Minibinder variants against holo-[acyl-carrier-protein] synthase from Mycoplasmatota

Target sequence: MISIDLTKIKRFKKIKKEVLNRFLHPNEIEEYIKIEKEKKATFLATRWALKECIFKIDNNLYEFKKIHIKKTNQGRYIFEDFQLSTTNEDGYVVAVAFKK

Starting binder: NPASELADKLFLEFVEINFDFFDLLGELKNHPDQTPEVREAWPSLAQARSRLFRLYRAGRYDEAIEVASSIADKKLSRKLMRAFRRLKAQ

Predicted complex (target, then binder):
């Protein structure tokens, strides 16, 4: 099963801190705090788009705060047996997810 | 421009309403009496959420209002219809 999601990065510049706790895993919040201010919105948009893709494939994964997406040194995203990829351009993020 | 700013603000509202969807999905999944009706309500609500976000992105607000009106939870239904009516009116 394959899924795709598109979102605007700038929409995540005004997200409330309370929403972060509902949408980010605690380990992802720890990463978020360390990120440069200019890159925080991209981080949030990317994680939202990936979790939307994951939820579209498996609706049992509706609690986004329980999804810890890791990023390798090569920039690849990892969660369970999902194949994940993203790109961004002109203020948008596109995410793709695949699971056999 | 003011229309784009309203759309971005309403997106933030949809992010928050999204967690109302997830709370209801959790309530159905964890319901102590898993009757056929409860089991069928869960995928129906998940599909409604997916359809609404697609219609929102496409600007198809009349269709989104129709889908929102069919949601069994009246509090969530009214929140969504109000949000889409505001988007349509801009």
């Amino acid at each position: 099963m394959i899924s795709i999601d598109l979102t605007k990065i700038k929409r995540f510049k005004k997200i409330k801190k309370e929403v972060l706790n509902r949408f980010l895993h605690p380990n992802e919040i720890e990463e978020y705090i360390k990120i440069e201010k200019e890159k925080k919105a991209t981080f949030l948009a990317t994680r939202w788009a990936l979790k939307e893709c994951i939820f579209k494939i498996d609706n049992n994964l509706y609690e986004f705060k329980k999804i810890h997406i890791k990023k390798t040194n090569q920039g690849r995203y990892i969660f369970e047996d999902f194949q994940l990829s993203t790109t961004n351009e002109d203020g948008y993020v596109v995410a793709v997810a695949f699971k056999k | 421009n003011p229309a784009s700013e309203l759309a971005d603000k309403l997106f933030l509202e949809f992010v928050e309403i999204n967690f109302d969807f997830f709370d209801l999905l959790g309530e159905l999944k964890n319901h102590p009496d898993q009757t056929p009706e409860v089991r069928e309500a869960w995928p129906s609500l998940a599909q409604a959420r997916s359809r609404l976000f697609r219609l929102y992105r496409a600007g198809r607000y009349d269709e989104a209002i129709e889908v929102a009106s069919s949601i069994a939870d009246k509090k969530l239904s009214r929140k969504l219809m109000r949000a889409f009516r505001r988007l349509k009116a801009q």

All structures and binding outcomes here are computed predictions, not laboratory measurements.

1. Judge the binder variant with Asn18→Tyr and Asn30→Ile: does predicted binding to the target drop? Yes, it drops, and the starting design stays. In the binder's first helix, Asn18 rests against the target's Trp48, while Asn30 has no lasting contact. The variant cannot be placed reliably, so crowding by the larger tyrosine is only a possible cause.

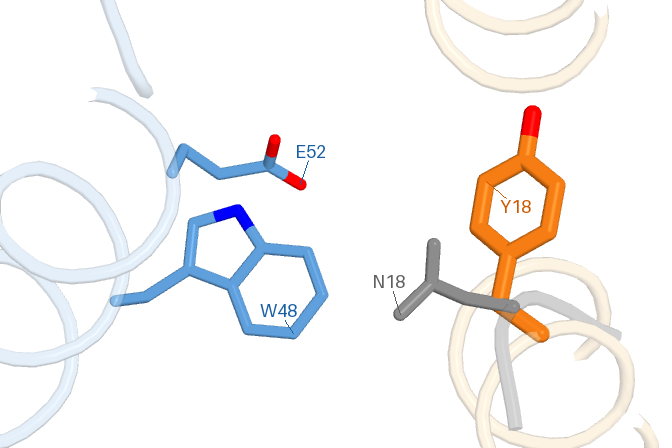
Asn18→Tyr beside target Trp48 and Glu52, with the old side chain gray, the new one orange and target residues blue. Only one of the repeated predictions is pictured each time, with dashes for its possible hydrogen bonds; the text counts only contacts that most of the models share.

2. Assume Gly26→Trp and Arg57→Asn are introduced. Is binding predicted to drop? Yes, it is, and neither is kept. Gly26 in the first helix grazes the target's Tyr62, and Arg57 in the second forms a salt bridge with the target's Asp5. The new pose is uncertain; added bulk, the missing charge or both could be responsible.

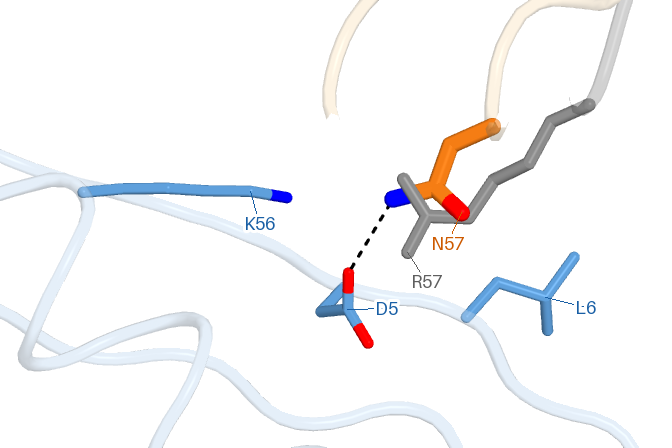
Arg57→Asn with target Asp5, Leu6 and Lys56.

3. How does predicted binding shift, if at all, with Arg49→Leu? It shifts downward, so arginine stays. From the second helix, Arg49 forms a salt bridge with the target's Glu52 and lies against its Phe55. The variant has no dependable pose, but leucine offers nothing polar to a glutamate, which may explain the loss.

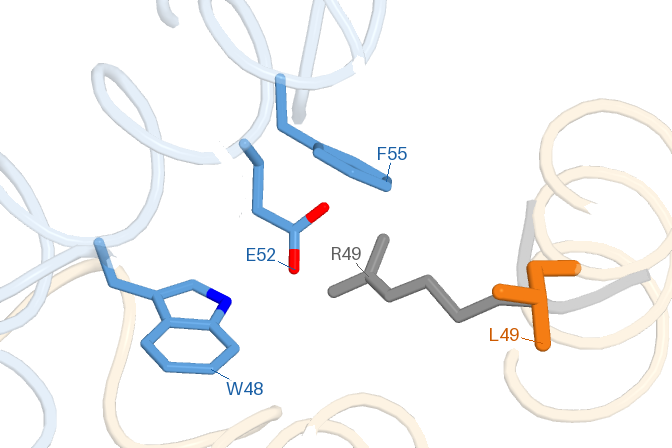
Arg49→Leu laid onto the earlier design's pose, with target Trp48, Glu52 and Phe55.

4. Judge Val15→Met with Tyr56→Phe: does modelled binding drop? No, it climbs, and this becomes the best design so far. In the first helix, Val15 meets only the target's Trp48, whereas the longer, flexible methionine also reaches its hydrophobic Phe12, Ile15 and Phe23. In the second, Tyr56 brushes the target's Arg11 and Phe56 has no stable contact. The methionine looks well suited, but this step cannot separate the two mutations.

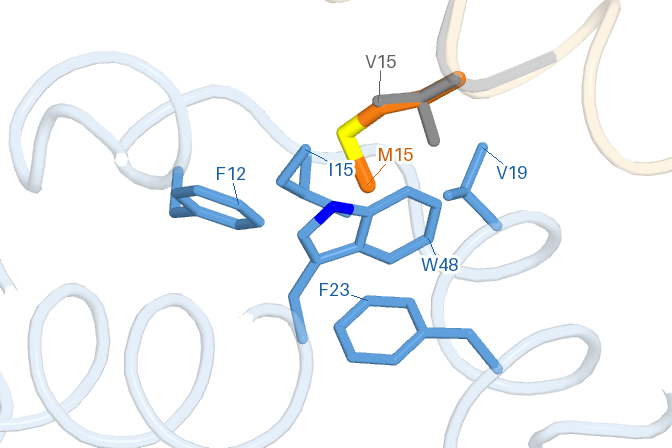
Val15→Met among target Phe12, Ile15, Val19, Phe23 and Trp48.

5. Assume Met15→His and Phe19→Asp are introduced. Is binding predicted to drop? Yes, sharply, and both are discarded. The binder's Phe19, a turn along from Met15, lies against the target's Val19, Arg22 and Phe23, with a backbone hydrogen bond to that arginine. No reliable pose emerges for the variant. Polar and charged side chains probably suit this largely hydrophobic surface poorly, since burying them costs their contact with water.

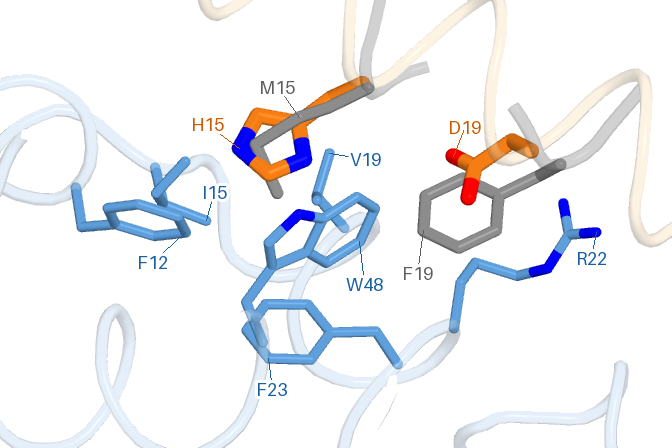
Met15→His and Phe19→Asp laid onto the earlier design's pose, with target Phe12, Val19, Arg22, Phe23 and Trp48.

6. Can you tell how predicted binding shifts, if at all, with Ser50→Ile? It shifts upward, and the mutation is carried forward. Ser50, in the second helix, hardly reaches the target's Phe55. Isoleucine settles against both Phe55 and Lys56 of the target, and the binder's Gln47 gains a hydrogen bond to target Asn59. The larger, nonpolar side chain probably covers surface that serine leaves open.

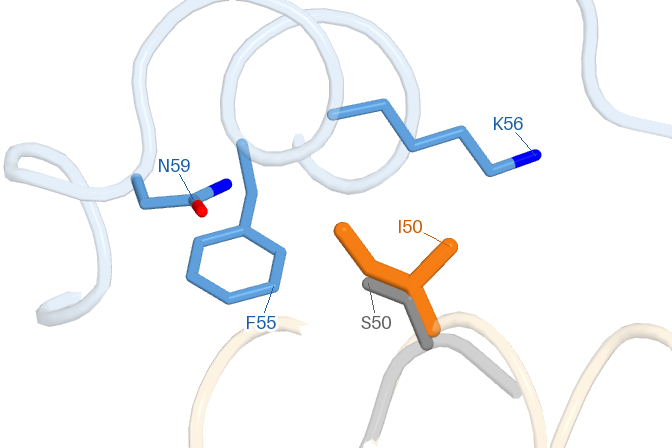
Ser50→Ile with target Phe55, Lys56 and Asn59.

7. Judge Phe19→Trp with Phe22→Tyr: does predicted binding drop? Yes, it drops, so both first-helix phenylalanines stay. Trp19 keeps the target's Arg22 and Phe23 but loses its Val19. Tyr22 keeps the target's Tyr62 and trades its Phe64 for contact and a hydrogen bond with its Glu63. Lost hydrophobic contact at either position may outweigh the new bond.

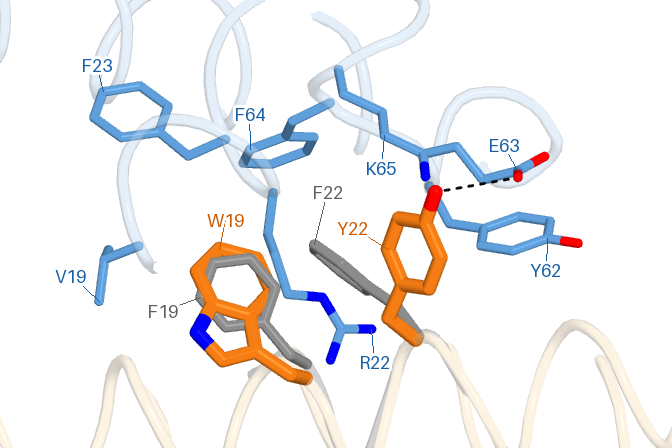
Phe19→Trp and Phe22→Tyr with target Val19, Arg22, Phe23, Tyr62, Glu63 and Phe64.

8. Suppose Met15→Val and Arg49→Gln are introduced. Is binding predicted to drop? Yes, it is, and the pair is set aside. Valine retains only the target's Trp48, although the binder's Leu12 picks up target Lys14 and Ile15. Glutamine still lies against the target's Phe55 but replaces the salt bridge to its Glu52 with a hydrogen bond. Reduced packing and the lost charge may add up.

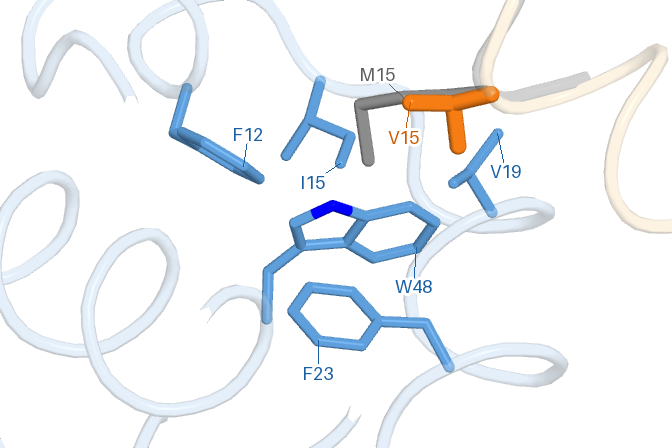
Met15→Val with target Phe12, Ile15, Val19, Phe23 and Trp48.

9. How does computed binding shift, if at all, with Asn18→Ser and Arg54→Asp? It shifts far upward, and both join the best design so far. Serine only skims the target's Trp48, which the binder's Phe11 now reaches. Binder Glu16 and Phe56 also gain contact with target Val19 and Arg11, respectively. In the second helix, Arg54 has no steady partner, while Asp54 just reaches the target's Lys56. More room around the tryptophan and a more suitable charge near the lysine are both plausible causes, and neither is isolated.

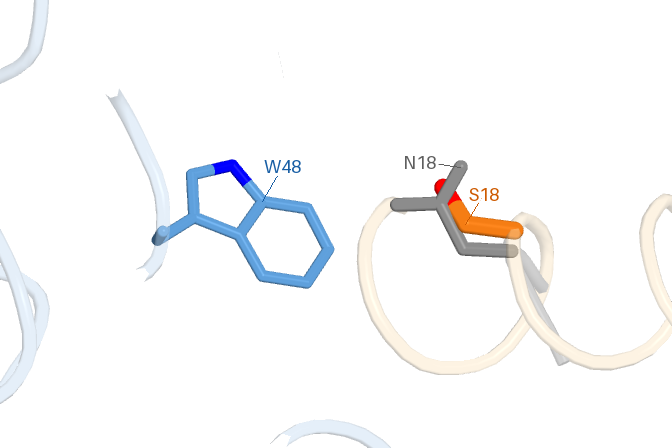
Asn18→Ser beside target Trp48.

10. Judge Ser4→Glu with Met15→Val: does predicted binding drop? No, it holds about steady, and neither is adopted. Early in the first helix, Ser4 hydrogen-bonds to the target's Lys8, while glutamate forms salt bridges with its Lys8 and Lys10. Valine again keeps only target Trp48, which binder Phe11 loses, and binder Leu12 gains target Ile15. The effects may cancel, or both may be small.

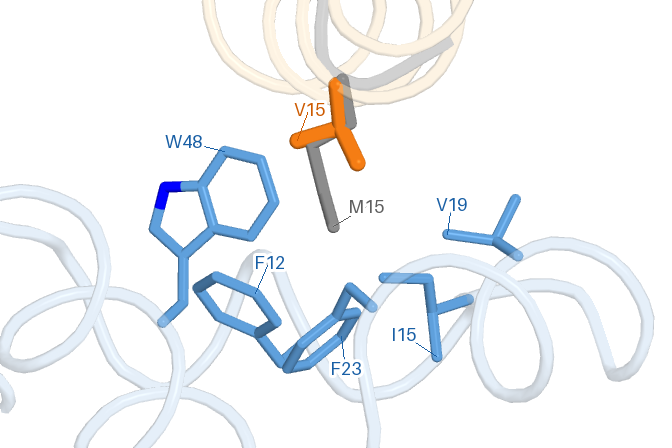
Met15→Val among target Phe12, Ile15, Val19, Phe23 and Trp48.

11. Assume Met15→Val comes with Arg57→Met. Is binding predicted to drop? Yes, and the best design so far stands. The contacts around valine change as in step 10. Arg57 pairs with the target's Asp5 and leans on its Leu6, despite the like charge of its Lys56 nearby; methionine only grazes target Leu6, Thr7 and Arg11. The lost salt bridge is a plausible cause, though it is not tested alone.

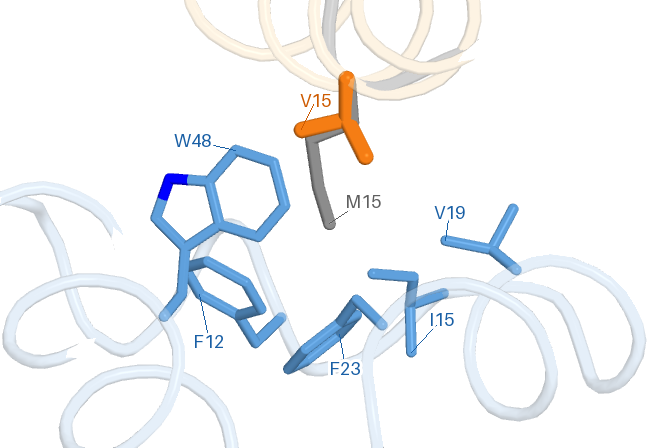
Met15→Val facing target Phe12, Ile15, Val19, Phe23 and Trp48.

12. Can you say how predicted binding shifts, if at all, with Ile50→Ser? It shifts downward, so isoleucine stays. Close packing against the target's Phe55 and Lys56 gives way to glancing contact, and the binder's Gln47 loses its hydrogen bond to target Asn59. This mirrors step 6 and suggests that serine is too small or too polar here.

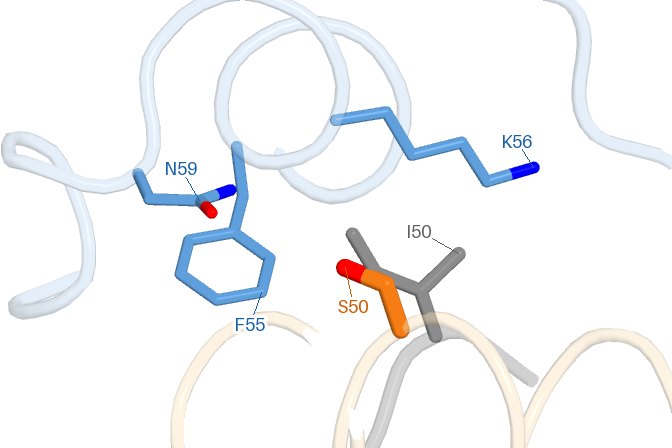
Ile50→Ser with target Phe55, Lys56 and Asn59.

13. Judge Phe19→Leu with Ile50→Ser: does modelled binding drop? Yes, steeply, and neither is kept. Leucine gives up the target's Val19 and Phe23, lying against its Arg22 and Trp48 with a backbone hydrogen bond to the arginine. Serine again makes only faint contact, and the binder's Leu25 loses target Phe55 and Tyr62. The fall exceeds that of step 12, suggesting that losing the aromatic ring adds a cost, despite a new salt bridge from binder Asp20 to target Arg22.

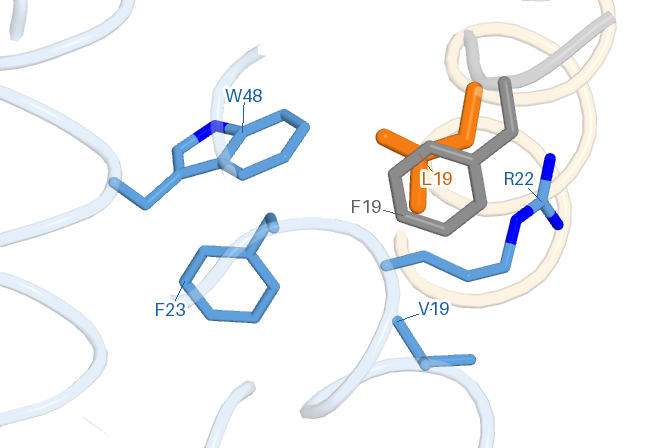
Phe19→Leu with target Val19, Arg22, Phe23 and Trp48.

14. Suppose Phe19→Leu comes with Asp54→Glu. Is binding predicted to drop? Yes, it is, and both are left behind. Leucine again loses the target's Val19 and Phe23, while Glu54 lacks aspartate's light contact with target Lys56. The binder's Phe11 and Phe56 also lose target Trp48 and Arg11, respectively. This fits a preference for phenylalanine at binder position 19, though the longer acid may contribute.

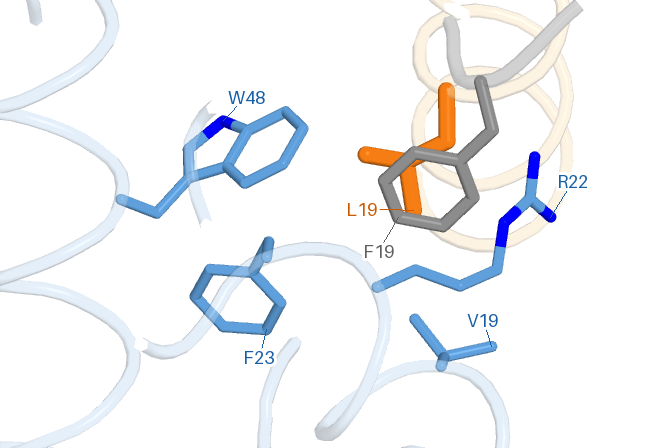
Phe19→Leu beside target Val19, Arg22, Phe23 and Trp48.

15. How does predicted binding shift, if at all, with Met15→Val alone? It stays about level, and methionine remains. Valine keeps the target's Trp48 and loses its Phe12, Ile15 and Phe23, while the binder's Leu12 takes up target Ile15. Methionine's extra reach therefore seems dispensable in this design, a reason not to credit it alone for step 4.

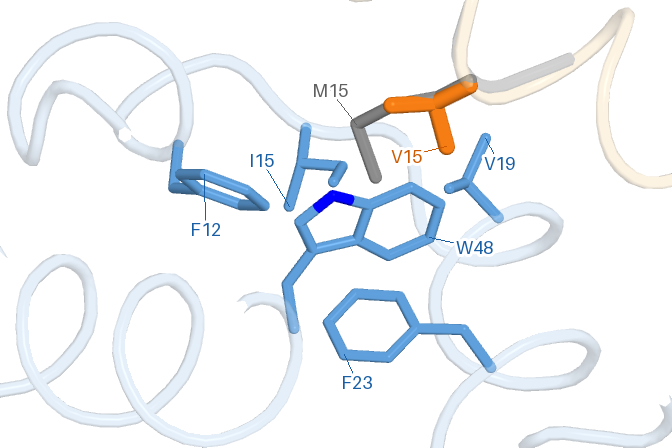
Met15→Val near target Phe12, Ile15, Val19, Phe23 and Trp48.

16. Judge Arg49→Gln alone: does computed binding drop? No, it holds roughly steady, and arginine is retained. The salt bridge to the target's Glu52 gives way to slight contact with its Glu52 and Phe55. Alongside step 3, this suggests that polarity matters more here than charge. The two mutations of step 8 are thus each tolerated singly, so that loss may reflect their combination or the earlier design they were made in.

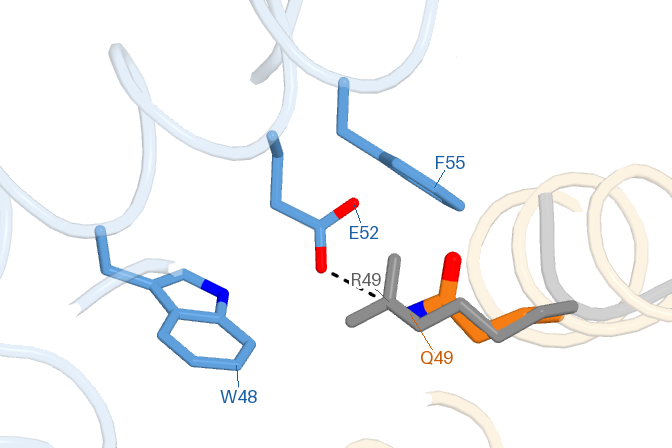
Arg49→Gln with target Trp48, Glu52 and Phe55.

17. Assume Glu16→Trp and Leu52→Ile are introduced. Is binding predicted to drop? No, it is predicted to rise, and both are carried forward. In the first helix, Glu16 contacts the target's Val19, while tryptophan's broad ring spans its Glu18 and Val19. Binder Met15 moves from target Ile15 to Val19, and binder Phe22 gains target Phe55. Neither residue at position 52 in the second helix holds a target contact, so the contacts point toward tryptophan, but an indirect effect of isoleucine remains possible.

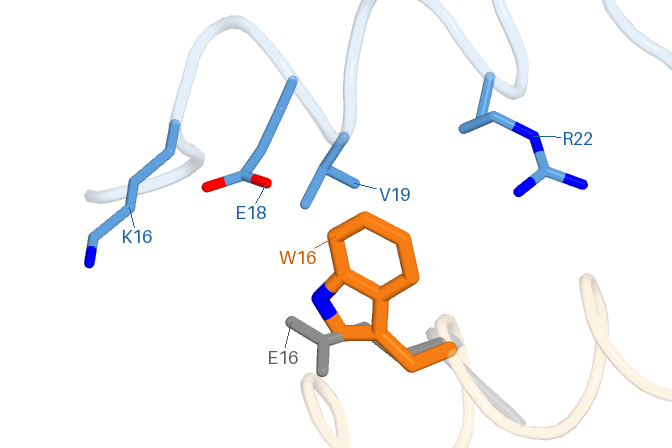
Glu16→Trp with target Lys16, Glu18, Val19 and Arg22.

18. Can you tell how predicted binding shifts, if at all, with Ile50→Ser in this design? It shifts downward, and isoleucine is kept. Serine only brushes the target's Phe55, Lys56 and Asn59, and the binder's Phe22 also loses target Phe55. This time binder Gln47 loses no hydrogen bond, which points to nonpolar packing as isoleucine's main contribution.

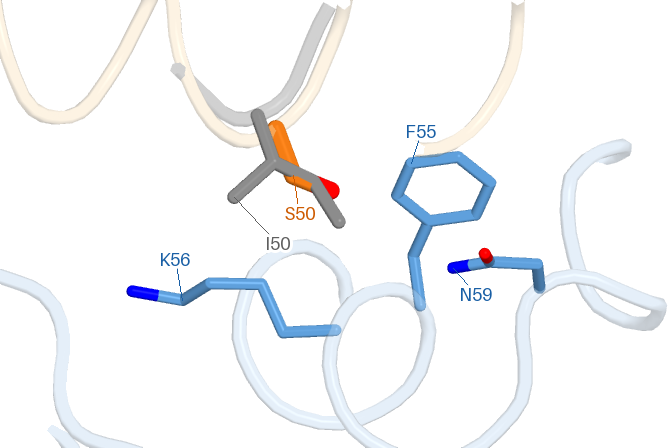
Ile50→Ser beside target Phe55, Lys56 and Asn59.

19. Judge Trp16→Glu with Phe56→Tyr: does predicted binding drop? Yes, it drops, and neither is adopted. Glutamate loses the target's Glu18 and scarcely reaches its Val19, which binder Met15 loses too. Tyrosine only grazes the target's Arg11, where phenylalanine sits closely. Both mutations add polarity and loosen packing, so either could account for the decline.

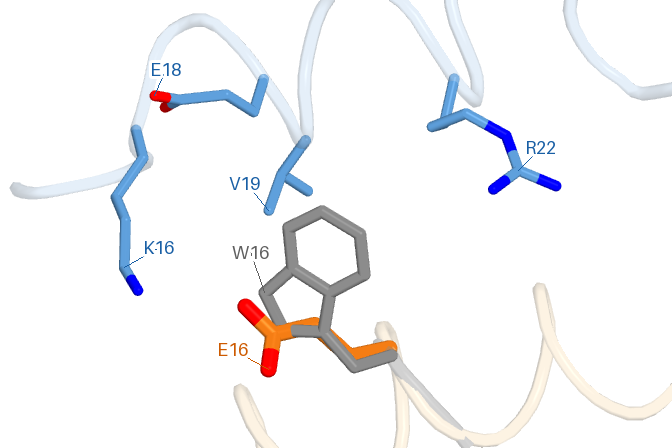
Trp16→Glu with target Lys16, Glu18, Val19 and Arg22.

The best design overall comes from step 17 and carries Val15→Met, Glu16→Trp, Asn18→Ser, Ser50→Ile, Leu52→Ile, Arg54→Asp and Tyr56→Phe. It is predicted to bind far better than the starting design, with a confidently modelled interface.

Final binder: NPASELADKLFLEFMWISFDFFDLLGELKNHPDQTPEVREAWPSLAQARIRIFDLFRAGRYDEAIEVASSIADKKLSRKLMRAFRRLKAQ

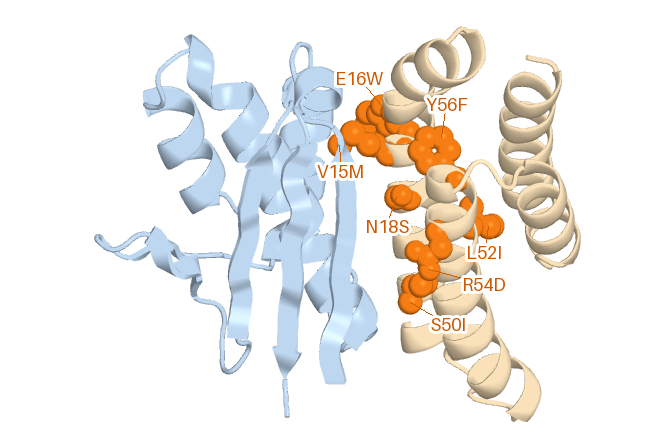
The whole final complex, with the target pale blue, the binder pale orange and side chains that differ from the start as orange spheres.

Against this target, the predictions favor a hydrophobic face spread over two helices. Binder Phe11, Met15 and Phe19 cover the target's Phe12, Val19, Phe23 and Trp48, while binder Phe22, Leu25, Trp42 and Ile50 cover the region around its Phe55 and Tyr62. Isoleucine at binder position 50 has the clearest support. Phenylalanine appears preferable at 19, and either methionine or valine serves at 15. Trp16, Ser18, Asp54 and Phe56 are favored only as members of paired mutations.

Around that face, the predictions favor complementary polar side chains. Binder Asp8 meets target Lys8, Lys10 and Arg11, and binder Asp23, Asp54 and Arg57 pair with target Arg22, Lys56 and Asp5, respectively. Binder position 49 accepts arginine or glutamine opposite target Glu52.

In the binder, the predictions argue against serine at 50 and leucine at 49. On the less direct evidence of paired mutations, they also discourage polar residues at 15 and 19 together, leucine or tryptophan at 19, tyrosine at 22, bulky rings at 18 or 26, and removing the positive charge at 57.